Q: The target is a DUF3562 domain-containing protein from Microbacteriaceae.

Target sequence: MTTEFDQEEVVRQVTDRLREKDPSASPAEVERIVKEEVTELSTKPVTDYVSVLSERAAKKRLKADSK

Starting nanobody, numbered sequentially along the chain: EVQLVESGGGLVQPGGSLRLSCAASGFTFSNNNMYWVRQAPGKGLEWVATIITDGSKTYYVDSVKGRFTISRDNAKKSLYLQMNSLRAEDTAVYYCARLKLVLDEGGVRNGNFAYRGQGTLVTVSS

Here is the predicted structure of the unmutated complex.
């Protein structure tokens, strides 16, 4: 199921998903990382957003910081 | 209601300059990357430039690098495109746009430029 949203709504929904999967993560840090990832993925919209796994990239950054 | 209103287009000779403006309303302008896209006669939409939410990073299609400058004023909810050294190939209707994104179980990807105004025509002709 695909659903189309504006940028700020996507940030909100991805943030909520990540916080549900990792309740110990800082809410502010999760949102900051998601916002950065979504902003960067949207910068060159012509071709390659197959790496549109900003949720996955945010997960990696969160795990790297949890130590 | 979301509105984007472009202005500043016109007829200009090759080598000339134009400055396009876009007035935005009905959404939180500062939370959205903004884009200029263009459509030449008989062609599809072409992405021209991107400016991120706070204006700190800009991106351009290769054919306009060094000639065009995108900027924004979040306090005025306005987007701009300074166009210098214009060429005949730049002839197009220029649109101020927001990008729709697609969110699915695999993540986020680009959708389309459905959020755009009526456009402003730029004609570069001797």
């Amino acid at each position: 199921m695909t659903t189309e949203f504006d940028q700020e709504e996507v940030v909100r929904q991805v943030t909520d998903r990540l916080r549900e999967k990792d309740p110990s993560a800082s809410p502010a840090e999760v949102e900051r990382i998601v916002k950065e990832e979504v902003t960067e993925l949207s910068t060159k919209p012509v071709t390659d957003y197959v790496s549109v796994l900003s949720e996955r990239a945010a997960k990696k950054r969160l795990k790297a910081d949890s130590k | 209601e979301v509105q984007l209103v472009e202005s500043g287009g016109g007829l200009v000779q090759p080598g000339g300059s134009l400055r396009l403006s876009c007035a935005a309303s009905g959404f939180t302008f500062s939370n959205n990357n903004m884009y200029w896209v263009r459509q030449a006669p008989g062609k599809g939409l072409e992405w021209v430039a991107t400016i991120i939410t706070d204006g700190s990073k800009t991106y351009y299609v290769d054919s306009v690098k060094g000639r065009f400058t995108i900027s924004r004023d979040n306090a005025k909810k306005s987007l701009y495109l300074q166009m210098n050294s214009l060429r005949a190939e730049d002839t197009a209707v220029y649109y101020c746009a927001r990008l729709k994104l697609v969110l699915d179980e695999g993540g986020v990807r680009n959708g389309n430029f459905a959020y755009r105004g009526q456009g402003t025509l730029v004609t570069v002709s001797s």

A: All structures and outcomes here are computed predictions rather than measurements, so real binding may differ.

Q: What do N31S in the binder's CDR1 and L103I and V108T in CDR3 do?

A: The starting nanobody has no reliable placement on the target, so the old contacts are unknown. Predicted affinity decreases. The new design cannot be placed either, leaving no structural explanation.

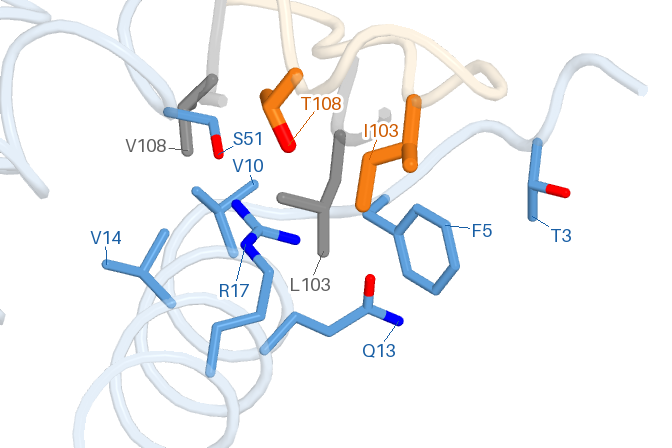
V108T and L103I near target Phe5, Val10 and Gln13, with old side chains gray, new ones orange and target residues blue. In every panel, a dashed line is a polar contact in that particular model; the text counts only contacts that most of the models share.

Q: What about L103I, R109F and F113L, all in CDR3 of the starting design?

A: These are predicted to weaken binding. The placement is still too uncertain to say why, and the start remains the current lead.

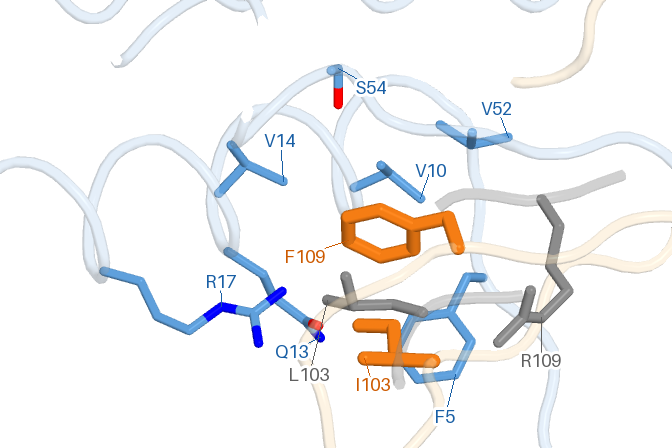
R109F and L103I with target Phe5, Val14 and Arg17.

Q: And T53H in CDR2, with E105Q and V108S in CDR3?

A: This design is also predicted to bind more weakly than the start, again without dependable contacts to interpret.

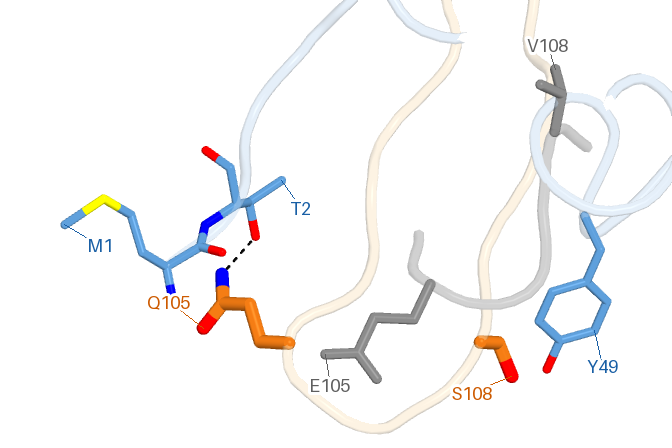
V108S and E105Q near target Met1, Thr2 and Tyr49, with the old binder overlaid on the new pose.

Q: How does the start respond to L101F, V108I and Y115W in CDR3?

A: Predicted affinity increases greatly, making this the current lead, and a defined interface appears. Binder Phe101 lies against target Phe5, Asp6, Gln7, Val10 and Val50, and its backbone hydrogen-bonds to that of Phe5. Binder Ile108 contacts target Phe5, Gln13, Val50 and Ser51, pairing backbones with the latter two. Binder Trp115 covers target Glu4, Phe5 and Asp6. The larger hydrophobic side chains probably anchor the loop around Phe5, though no single substitution can be credited.

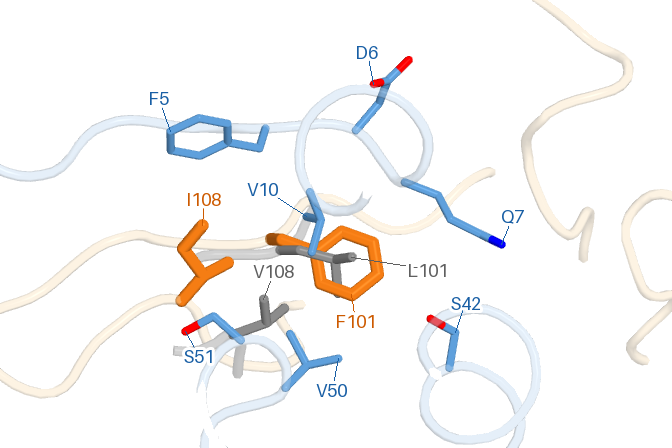
L101F and V108I with target Phe5, Val10, Val50 and Ser51.

Q: With those carried forward, what does T53W do?

A: Binder Thr53, in CDR2, only grazes target Gln7 and Thr39. Tryptophan is predicted to strengthen binding and joins the current lead. Its ring rests on target Lys35 and Thr39, probably covering helix surface that threonine is too small to reach. Elsewhere, binder Asn31 gains a hydrogen bond to target Lys35, while binder Lys57 loses its salt bridge to target Glu40.

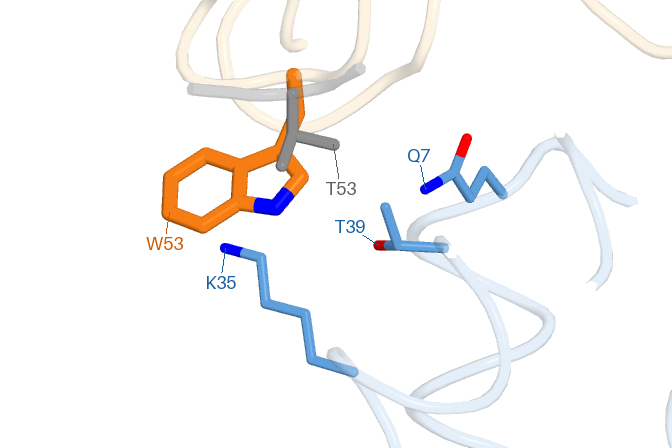
T53W with target Gln7, Lys35 and Thr39.

Q: What happens with N33S, K57G and L103R, one in each CDR?

A: Binder Asn33 hydrogen-bonds to target Gln7 and the Thr39 backbone. Binder Lys57 brushes target Glu40, and binder Leu103 sits against target Thr3 and Phe5. Predicted affinity decreases sharply. Ser33 bonds to Thr39 but loses the side-chain bond to Gln7, Gly57 makes no lasting contact, and Arg103 adds a bond to target Gln13. Binder Thr28 and Asn31 also lose their bonds to target Glu8 and Lys35, respectively, so a loosened CDR1 network may contribute.

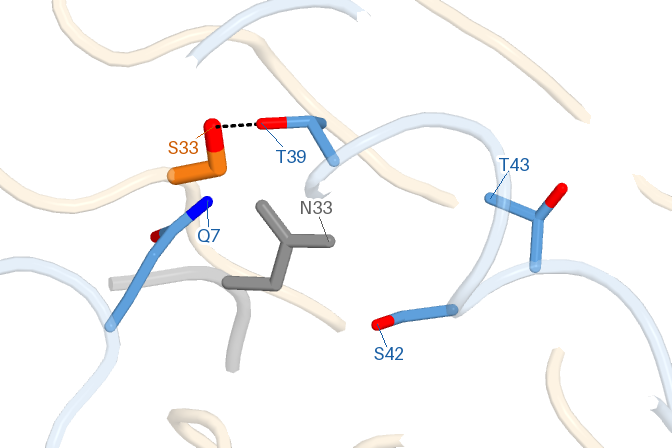
N33S with target Gln7, Thr39 and Ser42.

Q: What of W53D in CDR2, with N110P and W115Y in CDR3?

A: Binder Trp53 rests on target Lys35 and Thr39, binder Asn110 hydrogen-bonds to the target's Val46 backbone, and binder Trp115 covers target Glu4 through Asp6. The design is predicted to bind far more weakly and has no reliable placement. Both tryptophans give way to smaller residues, and proline restricts the loop and cannot donate a hydrogen bond. Any of these could be responsible.

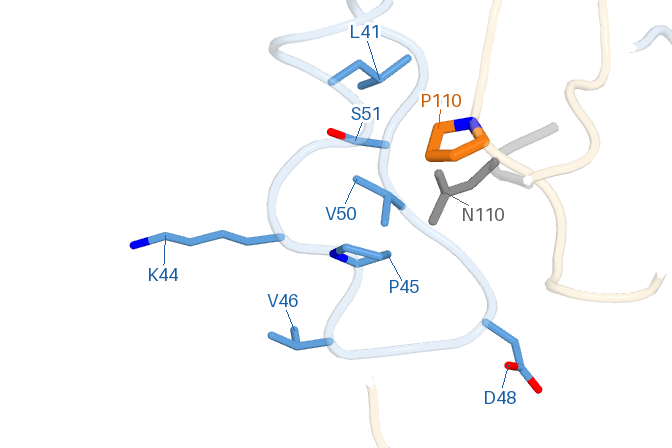
N110P with target Lys44, Pro45 and Val46.

Q: How do N33S, R98G and R109K fare?

A: Binder Asn33 links target Gln7 and Thr39. In CDR3, Arg98 forms a salt bridge with target Asp6, and Arg109 leans on target Tyr49. Predicted affinity decreases greatly, and the complex becomes uncertain. Removing the charge pair is a plausible cost, as is shortening Asn33, but their effects cannot be separated.

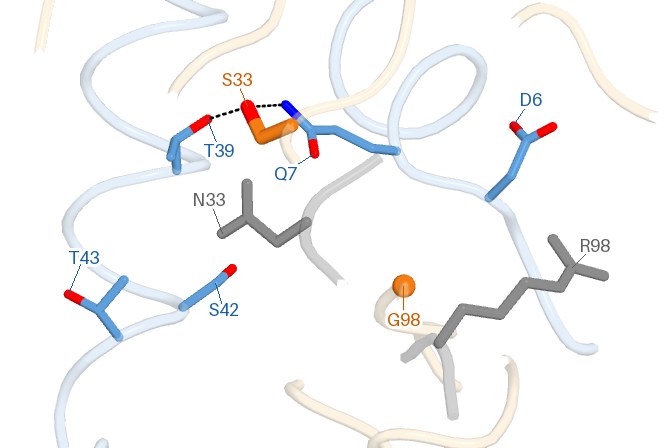
N33S and R98G with target Asp6, Gln7 and Thr39.

Q: Suppose the substitutions are N31Q, I108L and N110R?

A: Binder Asn31 hydrogen-bonds to target Glu8 and Lys35, binder Ile108 pairs backbones with target Val50 and Ser51, and binder Asn110 holds target Val46. Together the changes are predicted to weaken binding considerably. Gln31 loses the Glu8 bond, Leu108 pairs with target Leu53 instead, and Arg110 merely skims the surface. Binder Phe101 also loses its packing against target Phe5 and Val50, suggesting that CDR3 has slipped out of position.

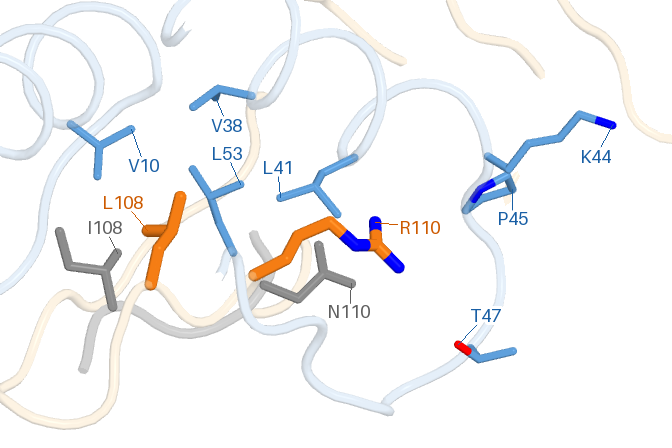
I108L and N110R with target Val10, Lys44, Pro45 and Leu53.

Q: What about N31Q and N33T in CDR1, with F101V?

A: The two binder asparagines bond to target Gln7, Glu8, Lys35 and Thr39, while binder Phe101 sits among target Phe5, Val10 and Val50. There is a large decrease in predicted affinity, with no trustworthy pose. Valine probably cannot fill the ring's space, though the CDR1 changes may matter too.

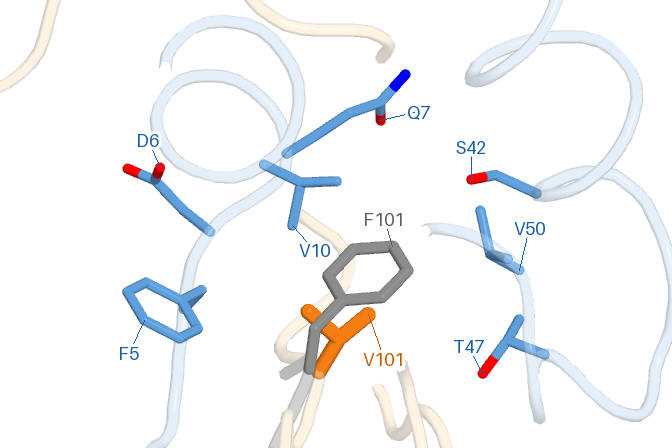
F101V with target Phe5, Val10 and Val50.

Q: And L103H, D104W and R109V in CDR3?

A: Binder Leu103 contacts target Thr3 and Phe5. Binder Asp104 and Arg109 both touch target Tyr49, the aspartate through a hydrogen bond. This design is predicted to bind much more weakly. It cannot be placed with confidence, so disruption around Tyr49 is only a possible reason.

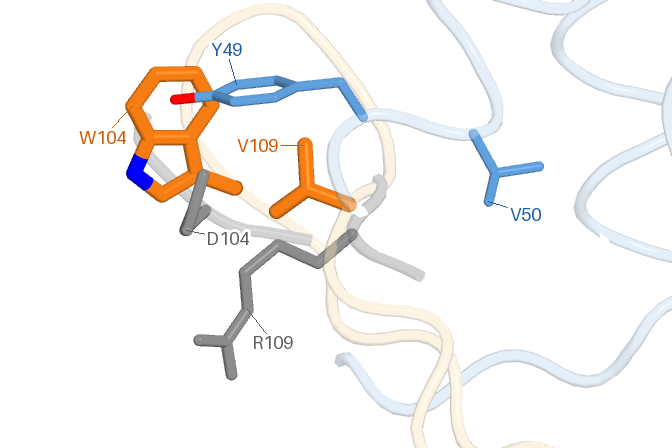
R109V and D104W with target Tyr49 and Val50.

Q: What comes of N32R, W53L and F101Y?

A: Binder Asn32, in CDR1, hydrogen-bonds to target Asp6 and the Gln7 backbone. Binder Trp53 lies on target Lys35 and Thr39, and binder Phe101 occupies the site beside target Phe5. Predicted affinity decreases steeply. Yet Arg32 forms salt bridges with target Asp6 and Glu8, Leu53 keeps the same partners, and Tyr101 adds a bond to target Ser42. Binder Thr28 does let go of Glu8, but the contacts do not readily explain so large a drop.

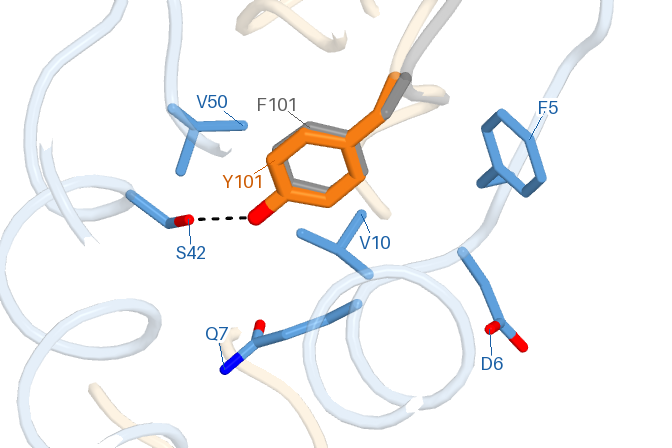
F101Y with target Phe5, Val10, Ser42 and Val50.

Q: What does V102I do alone?

A: Binder Val102, in CDR3, has only glancing contact with target Thr3. The substitution is predicted to weaken binding. Ile102 remains peripheral, brushing target Thr3 and Glu4. Binder Lys57 regains its salt bridge and binder Asn110 bonds to the target's Leu41 backbone, but binder Thr28 and Ile108 lose packing against target Glu8 and Val10, respectively. These mixed shifts offer no clear cause.

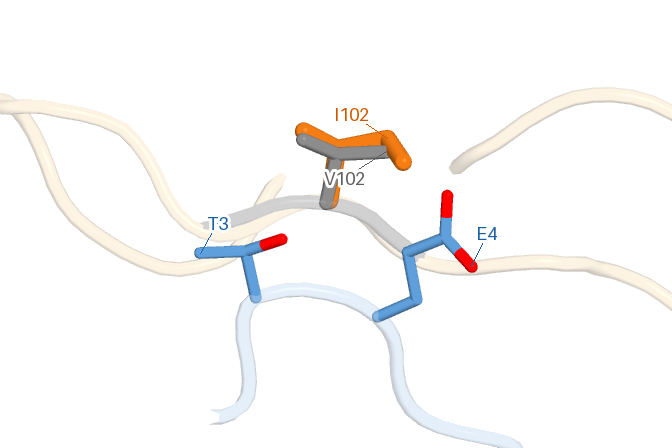
V102I with target Thr3 and Glu4.

Q: How about Y35R in CDR1, Y59L in CDR2 and F101T?

A: Binder Tyr35 hydrogen-bonds to the target's Ser42 backbone, binder Tyr59 rests on target Thr43, and binder Phe101 meets target Phe5, Val10 and Val50. Predicted affinity decreases greatly, and the placement becomes unreliable. Small, polar threonine seems ill suited to that hydrophobic site, although two other aromatic residues disappear with the phenylalanine.

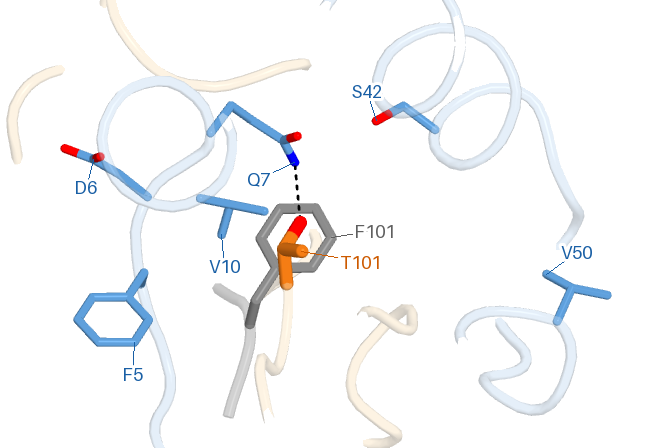
F101T with target Phe5, Gln7, Val10 and Val50.

Q: What happens with I52T in CDR2, plus L103K and N110R?

A: Binder Ile52 touches target Thr39, binder Leu103 meets target Thr3 and Phe5, and binder Asn110 bonds to target Val46. The design is predicted to bind more tightly and becomes the current lead. Thr52 and Lys103 preserve the old contacts, including the backbone pairing with Thr3. Arg110 hydrogen-bonds to the backbones of target Ser42 and Lys44 and lies along Lys44 and Pro45. Binder Trp53 gains a bond to Thr39 and binder Lys57 pairs with target Glu40 again, though binder Ile108 loses packing against target Val50.

Arginine may suit the exposed carbonyls where the target's helix ends. However, N110R also appears in the much poorer design with N31Q and I108L, so any benefit seems to depend on its neighbors.

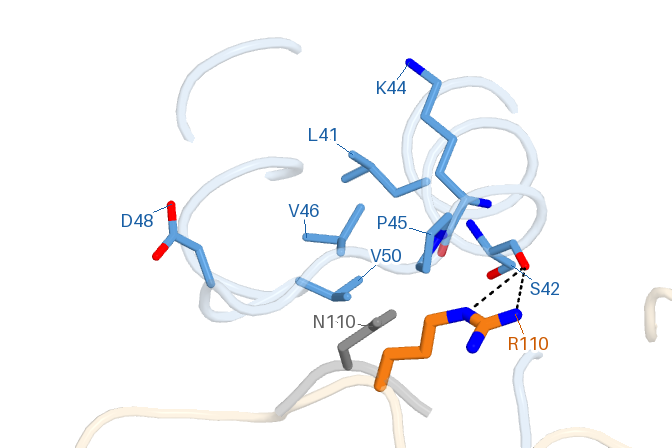
N110R with target Ser42, Lys44, Pro45 and Val46.

Q: On that lead, what does I108L do?

A: Binder Ile108 contacts target Phe5, Val10, Gln13 and Ser51, and pairs backbones with Val50 and Ser51. Leucine is predicted to weaken binding greatly. It loses the Gln13 contact and the backbone pairing with Ser51, while binder Arg110 comes off target Pro45. The two side chains are the same size, so isoleucine's branching near the backbone probably helps hold the loop in shape.

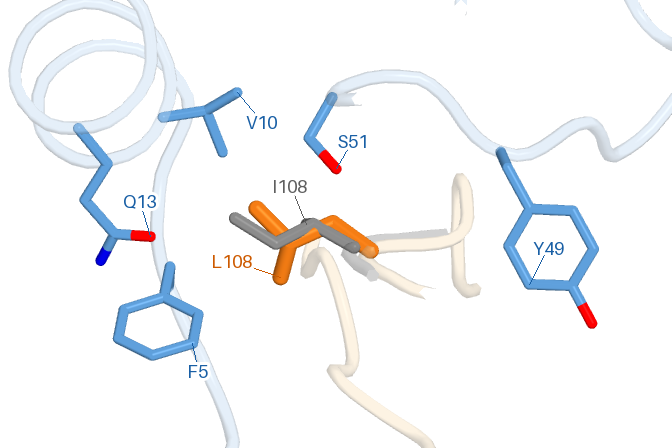
I108L with target Phe5, Val10, Gln13 and Ser51.

Q: Which design is best overall?

A: The one carrying I52T, T53W, L101F, L103K, V108I, N110R and Y115W, which is predicted to bind far more tightly than the start, with a confidently modelled interface.

Its sequence: EVQLVESGGGLVQPGGSLRLSCAASGFTFSNNNMYWVRQAPGKGLEWVATITWDGSKTYYVDSVKGRFTISRDNAKKSLYLQMNSLRAEDTAVYYCARLKFVKDEGGIRRGNFAWRGQGTLVTVSS

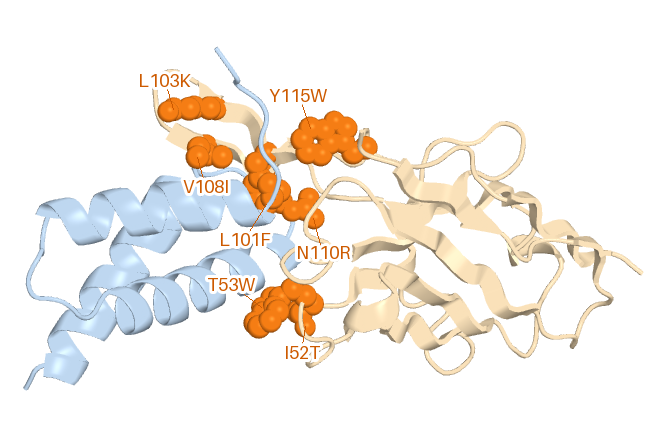
The whole complex, with the target pale blue, the binder pale orange and side chains that differ from the start as orange spheres.

Q: What does this target want from a binder?

A: The predictions favor a hydrophobic CDR3 cluster around target Phe5, with phenylalanine at binder position 101, isoleucine at 108 and tryptophan at 115, supported by backbone pairing with target Thr3, Phe5, Val50 and Ser51. They also favor a large aromatic at binder position 53, against target Lys35 and Thr39. Among these, single substitutions support Trp53 and Ile108, while the others rest on grouped changes.

Around that core, the favored design keeps short polar side chains at binder positions 28 and 31 to 33 for target Asp6, Gln7 and Glu8. Binder Lys57, Arg98 and Lys100 meet target Glu40, Asp6 and Glu4, respectively. Binder Arg110 reaches the helix end, and binder Asp104 and Arg109 hold target Tyr49.

The predictions argue against leucine at binder position 108 and isoleucine at 102. Less directly, they discourage replacing the binder's interface aromatics, its CDR1 asparagines or Arg98. Even a conservative substitution can lower predicted affinity here, and extra polar contacts do not guarantee a gain.